An arginine sits in a loop near the end of a bacterial helix-turn-helix domain protein, a charged landmark just beyond a short strand. That protein is our target, and the binder is a nanobody.

Target: MKAARLETSPRLQRVLDYLSDGREHSTLDIVVGASVCAVNSCIAELRANGYHITCRREGDVWLYRLVARAEAA

Starting nanobody: QVQLVQSGGGLVQAGGSLRLSCAASVRVSSINFLGWYRQAPGKQRELVADILSRGGTIYADSGKGRFTISRDNAKNTVYLQMNRLKPEDTAVYYCHALSLSRGAYDAWGQGTQVTVSS

Predicted starting complex, target first:
């Protein structure tokens, strides 16, 4: 997913903005904070746009963090 | 139109420090990715550091632990503090602002030379 898809997707933009504090956020945090339902799809699409988002498991919770961005197009 | 005006840079001996500044014509807290790239002769432009709209920071491995990005919202300025400089840090440093939300833009500063002598 390149920059054009991100530029036309308000849901992806909301997730990217929510993750822009550089902190770890749970799936539920992202649902509430970015007003999205399909977190896994949003993360997959952001990764396809070249955004490096780490994911780790703590107990039954998945934690996501934005750690790098796409190269300039 | 977004304008980025860089200051700082210059010649410094290895082990020294420099602070780069970049003043923006828009609120720096509204910019999704605001930071620096650098380009050495014969090399591709590479990310050095970003500060994100909500305060997250991203550092390239080459400067991690030596470089610090920060911003001053009142002065509408982003800073790159570069410590323990090495000759391989010699490059033209460009301020870059990317916004993907309302009023999308992709803007570059004019560039500033950083030269680190041994």
């Amino acid at each position: 997913m390149k920059a054009a898809r991100l530029e036309t997707s308000p849901r992806l933009q909301r997730v990217l903005d929510y993750l822009s504090d550089g902190r770890e956020h749970s799936t539920l945090d992202i649902v509430v904070g970015a007003s999205v339902c399909a977190v896994n799809s949003c993360i997959a699409e952001l990764r396809a746009n070249g955004y490096h988002i780490t994911c780790r498991r703590e107990g039954d919770v998945w934690l996501y963090r934005l750690v790098a961005r796409a190269e300039a197009a | 139109q977004v304008q980025l005006v860089q200051s700082g840079g210059g010649l410094v001996q290895a082990g020294g420090s420099l602070r780069l500044s970049c003043a923006a014509s828009v609120r720096v807290s509204s910019i999704n990715f605001l930071g620096w790239y650098r380009q050495a002769p014969g090399k591709q432009r590479e990310l050095v550091a970003d500060i994100l709209s909500r305060g997250g920071t991203i550092y390239a491995d080459s400067g991690k632990g030596r470089f610090t990005i920060s911003r001053d919202n009142a002065k509408n300025t982003v800073y790159l503090q570069m410590n323990r400089l090495k000759p391989e840090d010699t490059a033209v440093y460009y301020c870059h602002a990317l916004s993907l939300s309302r009023g999308a833009y992709d803007a570059w500063g004019q560039g500033t030379q950083v030269t680190v002598s041994s």

Every structure and every effect on binding here is a computed prediction, and none has been measured. Each candidate adds substitutions to the current lead, at first the starting nanobody, and is compared with it. Substitutions are always in the binder, and numbering runs sequentially along each chain instead of following an antibody scheme.

## Candidate 1: H96F+S101G

Q: The starting nanobody has no reliable pose, so CDR3's H96 and S101 have no known contacts. Does H96F+S101G make a weaker or stronger partner?

A: Weaker, by prediction. The pose stays uncertain, so contacts cannot explain why.

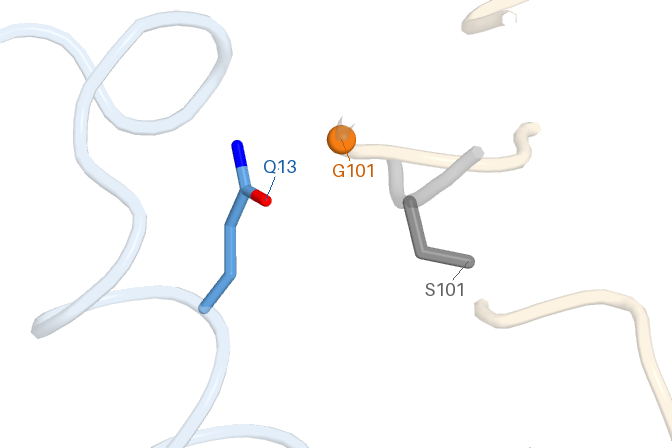
S101G near target Q13, with old side chains gray, new ones orange and target residues blue throughout the close-ups. Dashes in these pictures mark polar contacts in a single prediction; the text goes by what most predictions agree on, which may be fewer bonds.

## Candidate 2: L52P+G56S

Q: CDR2's L52 and G56 also lack known partners. How does L52P+G56S compare with the current lead?

A: It is predicted to bind worse, again without a settled pose. Both substitutions restrict the backbone, which may not suit this loop.

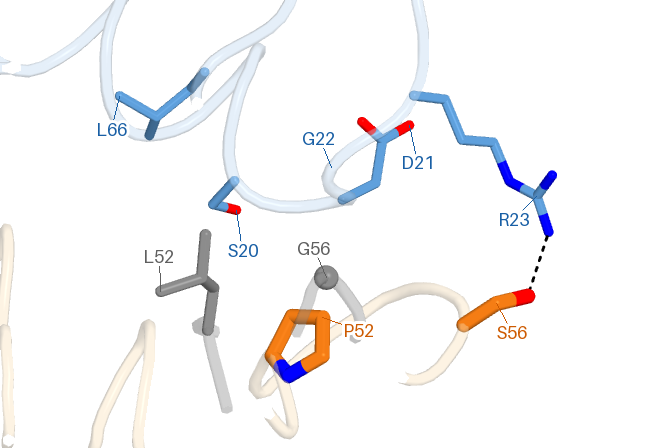
L52P+G56S with target S20, D21, G22, R23 and L66.

## Candidate 3: G55S+G56E

Q: Is G55S+G56E, replacing two CDR2 glycines with no established contacts, an upgrade or a downgrade?

A: A predicted downgrade, with the pose still unresolved. Glycine permits turns that other residues resist, and the loop may need one.

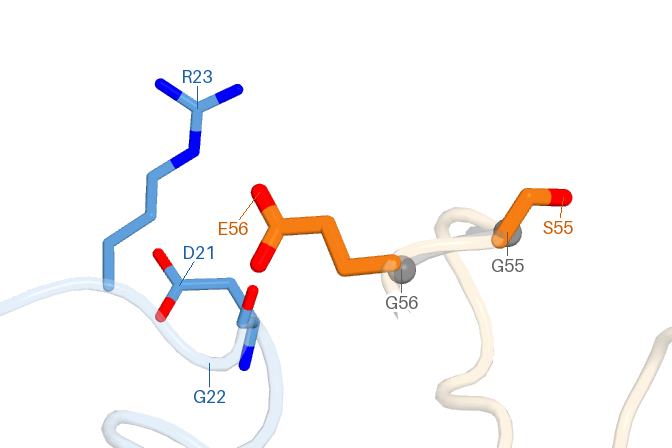
G55S+G56E near target D21, G22 and R23, with the old binder laid onto the new pose.

## Candidate 4: L34N

Q: L34 in CDR1 has no known partner. Does polar L34N weaken or strengthen binding?

A: Neither, the prediction suggests. N34 makes no consistent contact with the target, and the starting design stays.

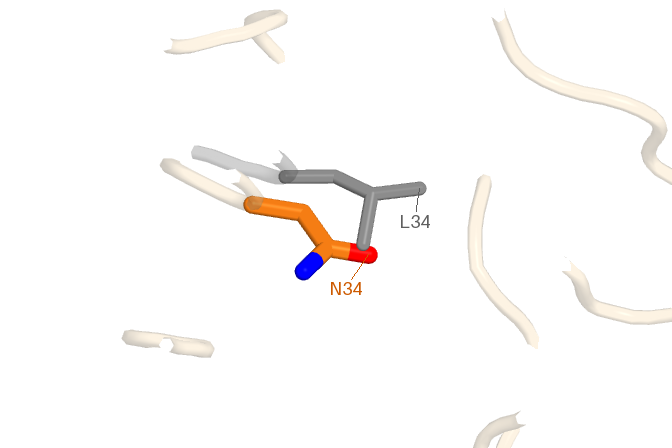
L34N, with no target residue close enough to draw.

## Candidate 5: L100I+S101G

Q: CDR3's L100 and S101 have no assigned contacts. How does L100I+S101G compare?

A: It is predicted to bind better and becomes the current lead. A pose emerges, with I100 against target L6 and E7, and G101 grazing target E7 and Q13. The hydrophobic fit may help, though S101G, which also appeared in the weaker candidate 1, is never tested alone.

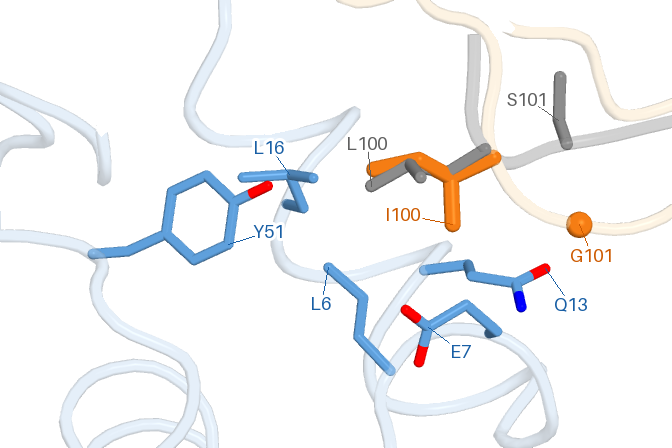
L100I+S101G with target L6, E7, Q13, L16 and Y51.

## Candidate 6: L52S

Q: Binder L52 now rests against target S20 and L66. Is L52S an upgrade or a downgrade?

A: A steep predicted downgrade, and the pose dissolves. Small, polar serine probably cannot cover the target's greasy L66.

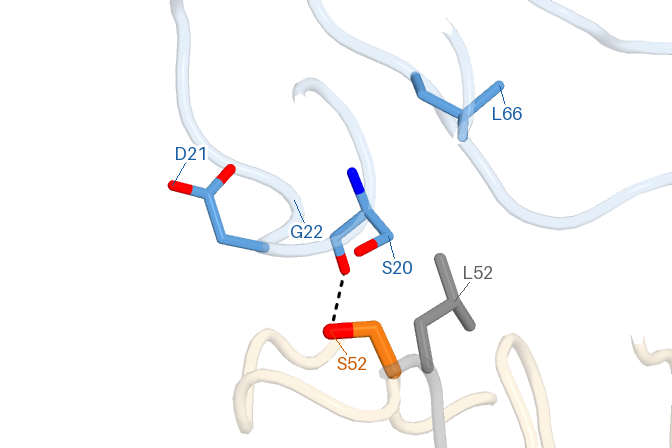
L52S with target S20, D21, G22 and L66.

## Candidate 7: N32M+S53K

Q: CDR1's N32 has no stable contact, while CDR2's S53 hydrogen-bonds to target D17 and S20. Is N32M+S53K weaker or stronger?

A: Stronger, as modelled, and both are kept. M32 lies against target L16 and D17, and K53 forms a salt bridge with that aspartate. Hydrophobic cover and charge pairing both plausibly suit this helix, but their contributions cannot be separated.

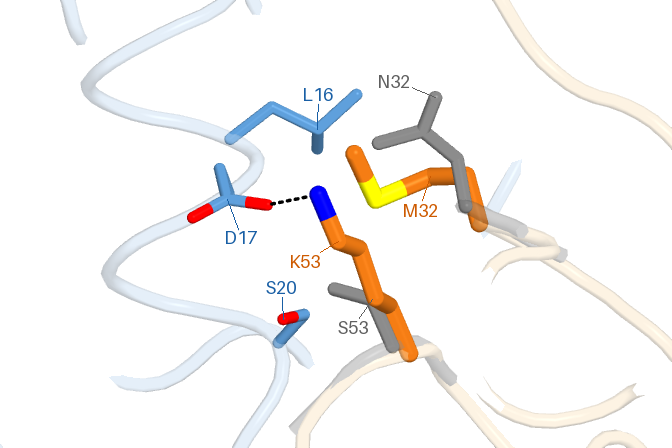
N32M+S53K with target L16, D17 and S20.

## Candidate 8: L52F+G56P

Q: Binder L52 touches target S20 and L66, and binder G56 shares a backbone hydrogen bond with that serine. How does L52F+G56P fare?

A: It is predicted to bind far worse. F52 adds target G22 to its contacts, and P56 meets target D21 and G22. The backbone bond disappears, as does binder Y37's hold on target R69. Proline, which has no backbone NH to donate, is a plausible culprit.

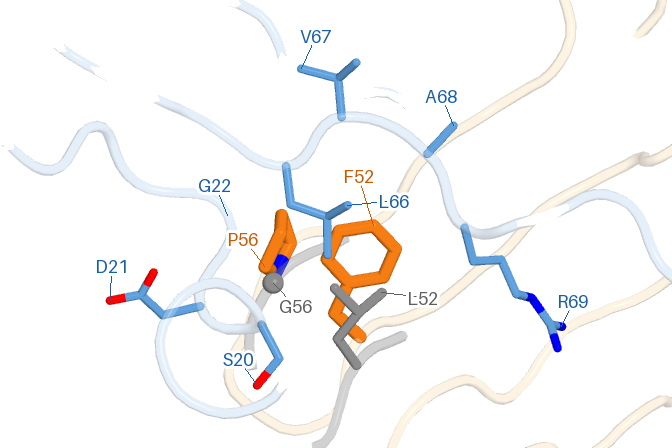
L52F+G56P with target S20 to G22 and L66 to R69.

## Candidate 9: R54V

Q: CDR2's R54 hydrogen-bonds to target S20 and the Y18 backbone, and forms a salt bridge with target D21. Is R54V an upgrade or a downgrade?

A: A large predicted downgrade, leaving no dependable pose. Valine likely lacks the reach and charge this acidic patch favors.

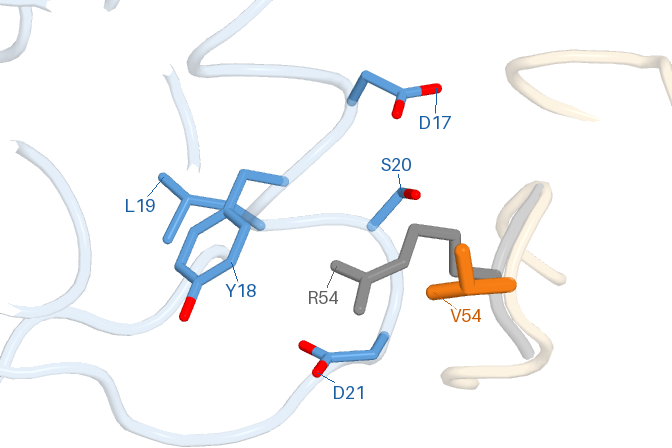
R54V laid onto the earlier design's pose, with target D17 to D21.

## Candidate 10: L52F

Q: Binder L52 still sits against target S20 and L66. Is L52F alone weaker or stronger?

A: Stronger, by prediction, and it joins the current lead. F52 keeps both partners, perhaps covering them more fully. Binder G56 gains a backbone bond to target D21, while binder Y37 loses its hydrogen bond to target R69. This points to G56P as the trouble in candidate 8.

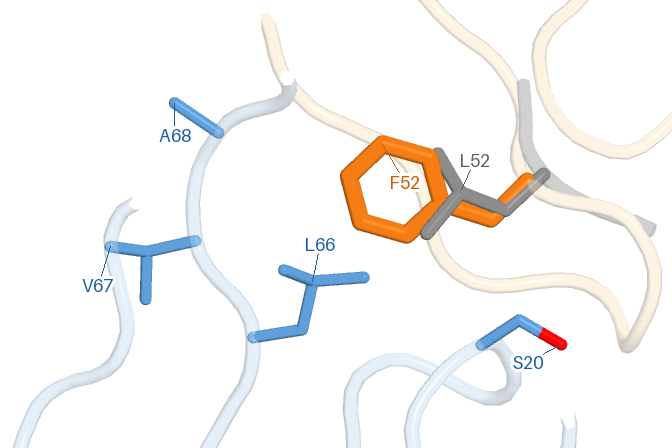
L52F with target S20, L66, V67 and A68.

## Candidate 11: F33I+L98Y

Q: CDR1's F33 nestles among target L16, Y51, L66 and R69, and CDR3's L98 brushes target Y51 and R69. How does F33I+L98Y compare?

A: Predicted binding is far worse, and the pose becomes uncertain. Isoleucine may underfill the ring's space, or tyrosine may crowd it.

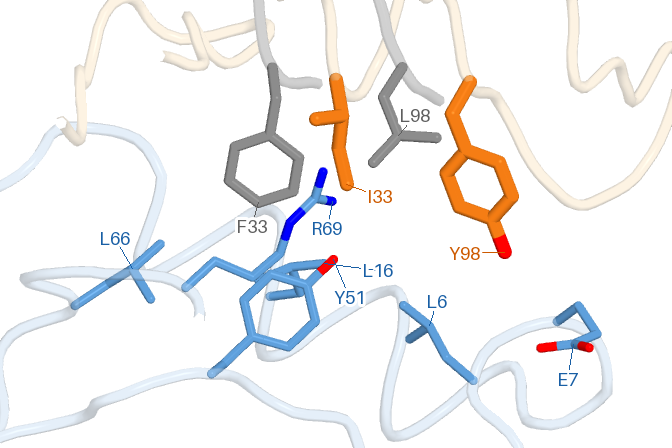
F33I+L98Y with target L6, E7, L16, Y51, L66 and R69.

## Candidate 12: I58F

Q: CDR2's I58 leans on target V67. Is I58F an upgrade or a downgrade?

A: A predicted upgrade, carried forward. F58 meets target A68, while binder F52 picks up target V67. Framework L47 replaces binder Y37 against target R69. The two rings seem to share out the strand's nonpolar surface.

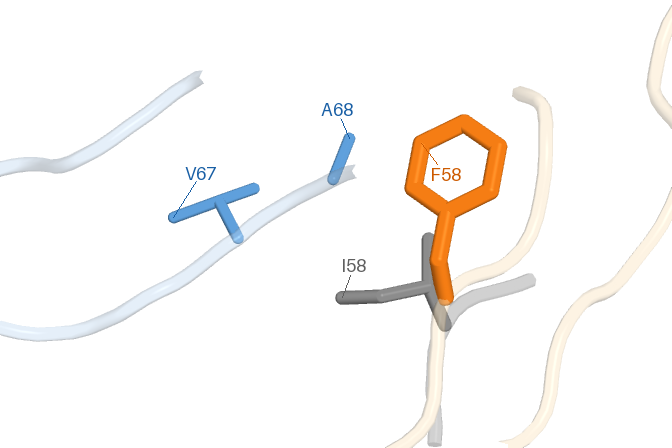
I58F with target V67 and A68.

## Candidate 13: D50S+R54T

Q: CDR2's D50 forms a salt bridge with target R69, and binder R54 forms one with target D21. Is D50S+R54T weaker or stronger?

A: Much weaker, as computed, with no trustworthy pose. Removing both charge pairs is the likely cause, though D50's share is unknown.

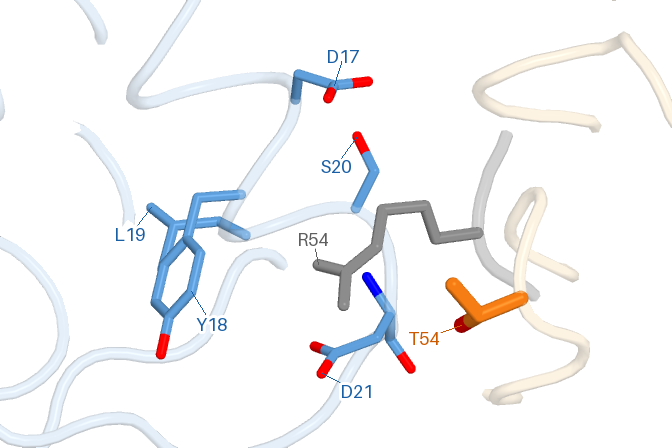
R54T with target D17 to D21.

## Candidate 14: F33L+G35L

Q: Binder F33 contacts target L16, Y51, L66 and R69, and CDR1's G35 just skims that arginine. How does F33L+G35L compare?

A: It is predicted to bind far worse and loses its pose. Again the ring goes alongside another substitution, so lost packing and added bulk are both possible explanations.

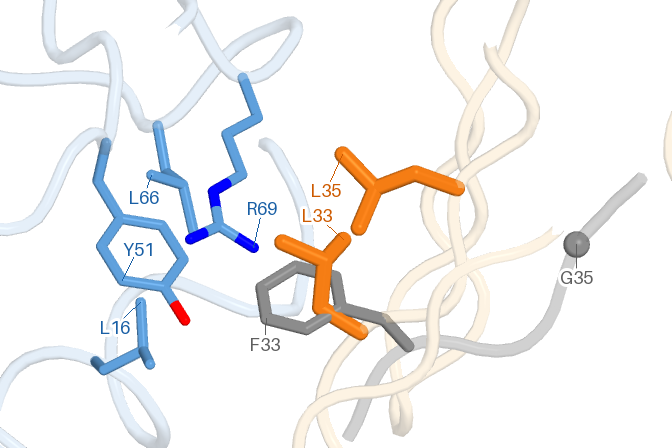
F33L+G35L with target L16, Y51, L66 and R69.

## Candidate 15: L34I+G35N

Q: Binder L34 and G35 each graze target R69. Is L34I+G35N an upgrade or a downgrade?

A: A large predicted downgrade. Neither new residue keeps a consistent contact. Target R69 gains binder L98 but loses binder L47, the D50 salt bridge and a hydrogen bond from H96. A side chain at 35 may displace the arginine, although L34I could contribute.

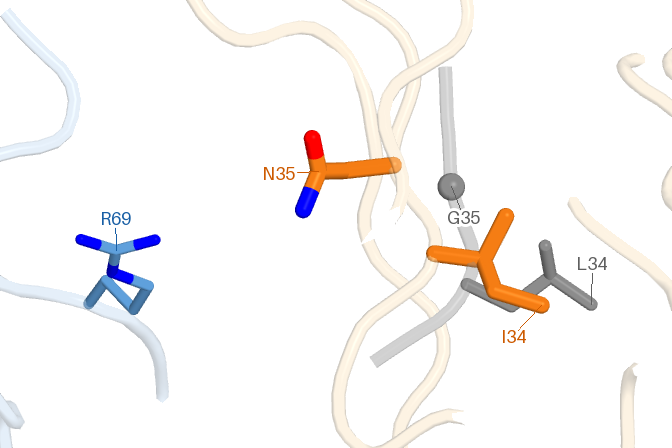
L34I+G35N with target R69.

## Candidate 16: G56Y

Q: Binder G56 makes backbone hydrogen bonds with target S20 and D21. Is G56Y weaker or stronger?

A: Much weaker, by prediction. Y56 touches target D21, G22 and R65, and hydrogen-bonds to target R65 and the V67 backbone, but both original bonds vanish. New side-chain contacts apparently cannot replace the close approach that glycine allows.

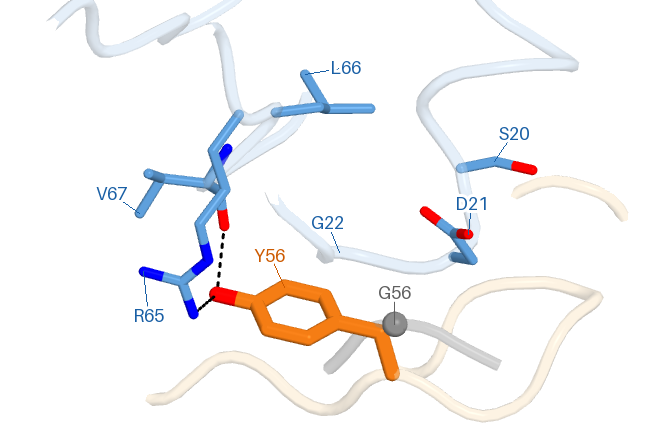
G56Y with target S20 to G22 and R65 to V67.

## Candidate 17: R54K

Q: Binder R54 bonds to target Y18, S20 and D21. How does R54K compare?

A: Predicted binding is comparable, and the current lead stays. K54 keeps the backbone bonds to target S20, drops the Y18 bond and moves its salt bridge from target D21 to D17. A long, positive side chain seems to matter more than which aspartate it finds.

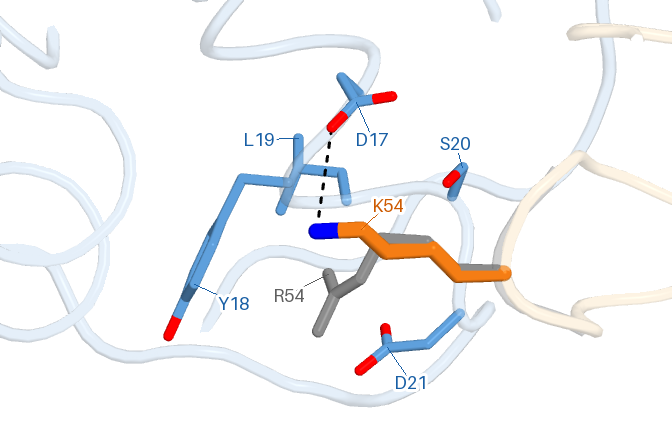
R54K with target D17 to D21.

## Candidate 18: G35D+F58W

Q: Binder G35 lightly touches target R69, and binder F58 rests on target A68. Is G35D+F58W an upgrade or a downgrade?

A: A predicted downgrade. D35 forms a salt bridge with target R69, and W58 spans target V67 and A68. These added contacts do not explain the loss, though crowding at 35 would fit the earlier candidates.

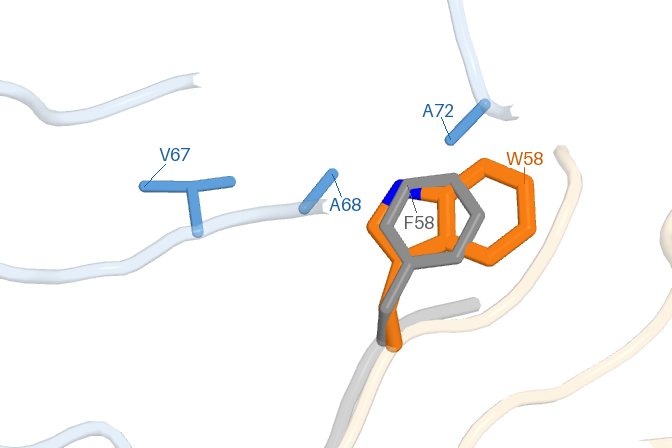
F58W with target V67, A68 and A72.

## Candidate 19: M32H+R54W

Q: Binder M32 covers target L16 and D17, and binder R54 holds target Y18, S20 and D21. Is M32H+R54W weaker or stronger?

A: Far weaker, as modelled, with no settled pose. Losing the charge at 54 could suffice, as R54V suggests, so the effect of M32H is unclear.

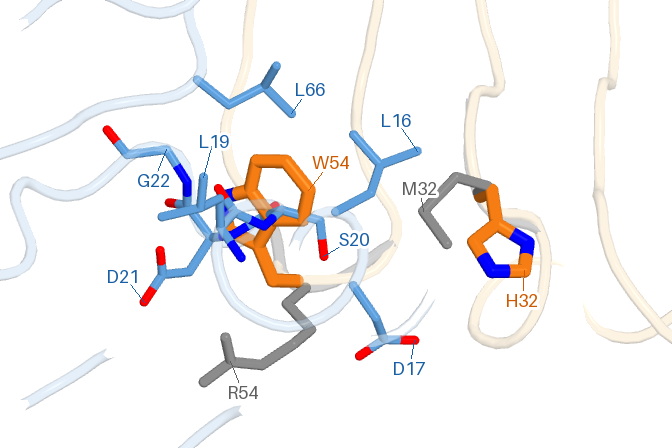
M32H+R54W laid onto the earlier design's pose, with target L16, D17, L19 to G22 and L66.

## What this target wants

The best design is candidate 12, carrying N32M+L52F+S53K+I58F+L100I+S101G. It is predicted to bind far better than the start, with a confidently modelled interface.

Final nanobody: QVQLVQSGGGLVQAGGSLRLSCAASVRVSSIMFLGWYRQAPGKQRELVADIFKRGGTFYADSGKGRFTISRDNAKNTVYLQMNRLKPEDTAVYYCHALSIGRGAYDAWGQGTQVTVSS

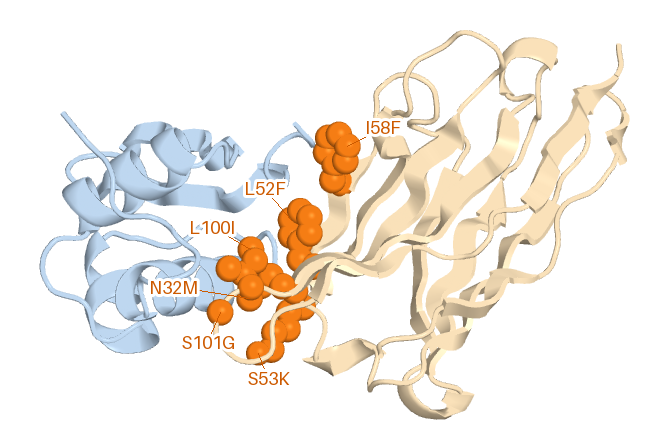
The final complex, with the target pale blue, the binder pale orange and side chains that differ from the start as orange spheres.

The predictions favor hydrophobic cover across the site. Binder F52 and F58 lie along the target's L66 to A68 strand, and each improves on an aliphatic residue by itself. Binder F33 fills the space among target L16, Y51, L66 and R69. Binder M32 and I100 extend the cover to target L16 and L6, though each arrives as half of a pair.

They also favor matched charges. Binder K53 faces target D17, and position 54 takes arginine or lysine beside target D17 and D21. Target R69, the arginine beyond the strand, is held by binder D50, H96 and L47.

Finally, they favor glycines at binder 55 and 56, whose backbones bond to target S20 and, for 56, D21, and another at 35 beside target R69. Every candidate replacing one of these is predicted to be weaker, even when it adds contacts. The predictions likewise argue against a small polar residue at 52, a neutral one at 54 and, less certainly, losing the ring at 33.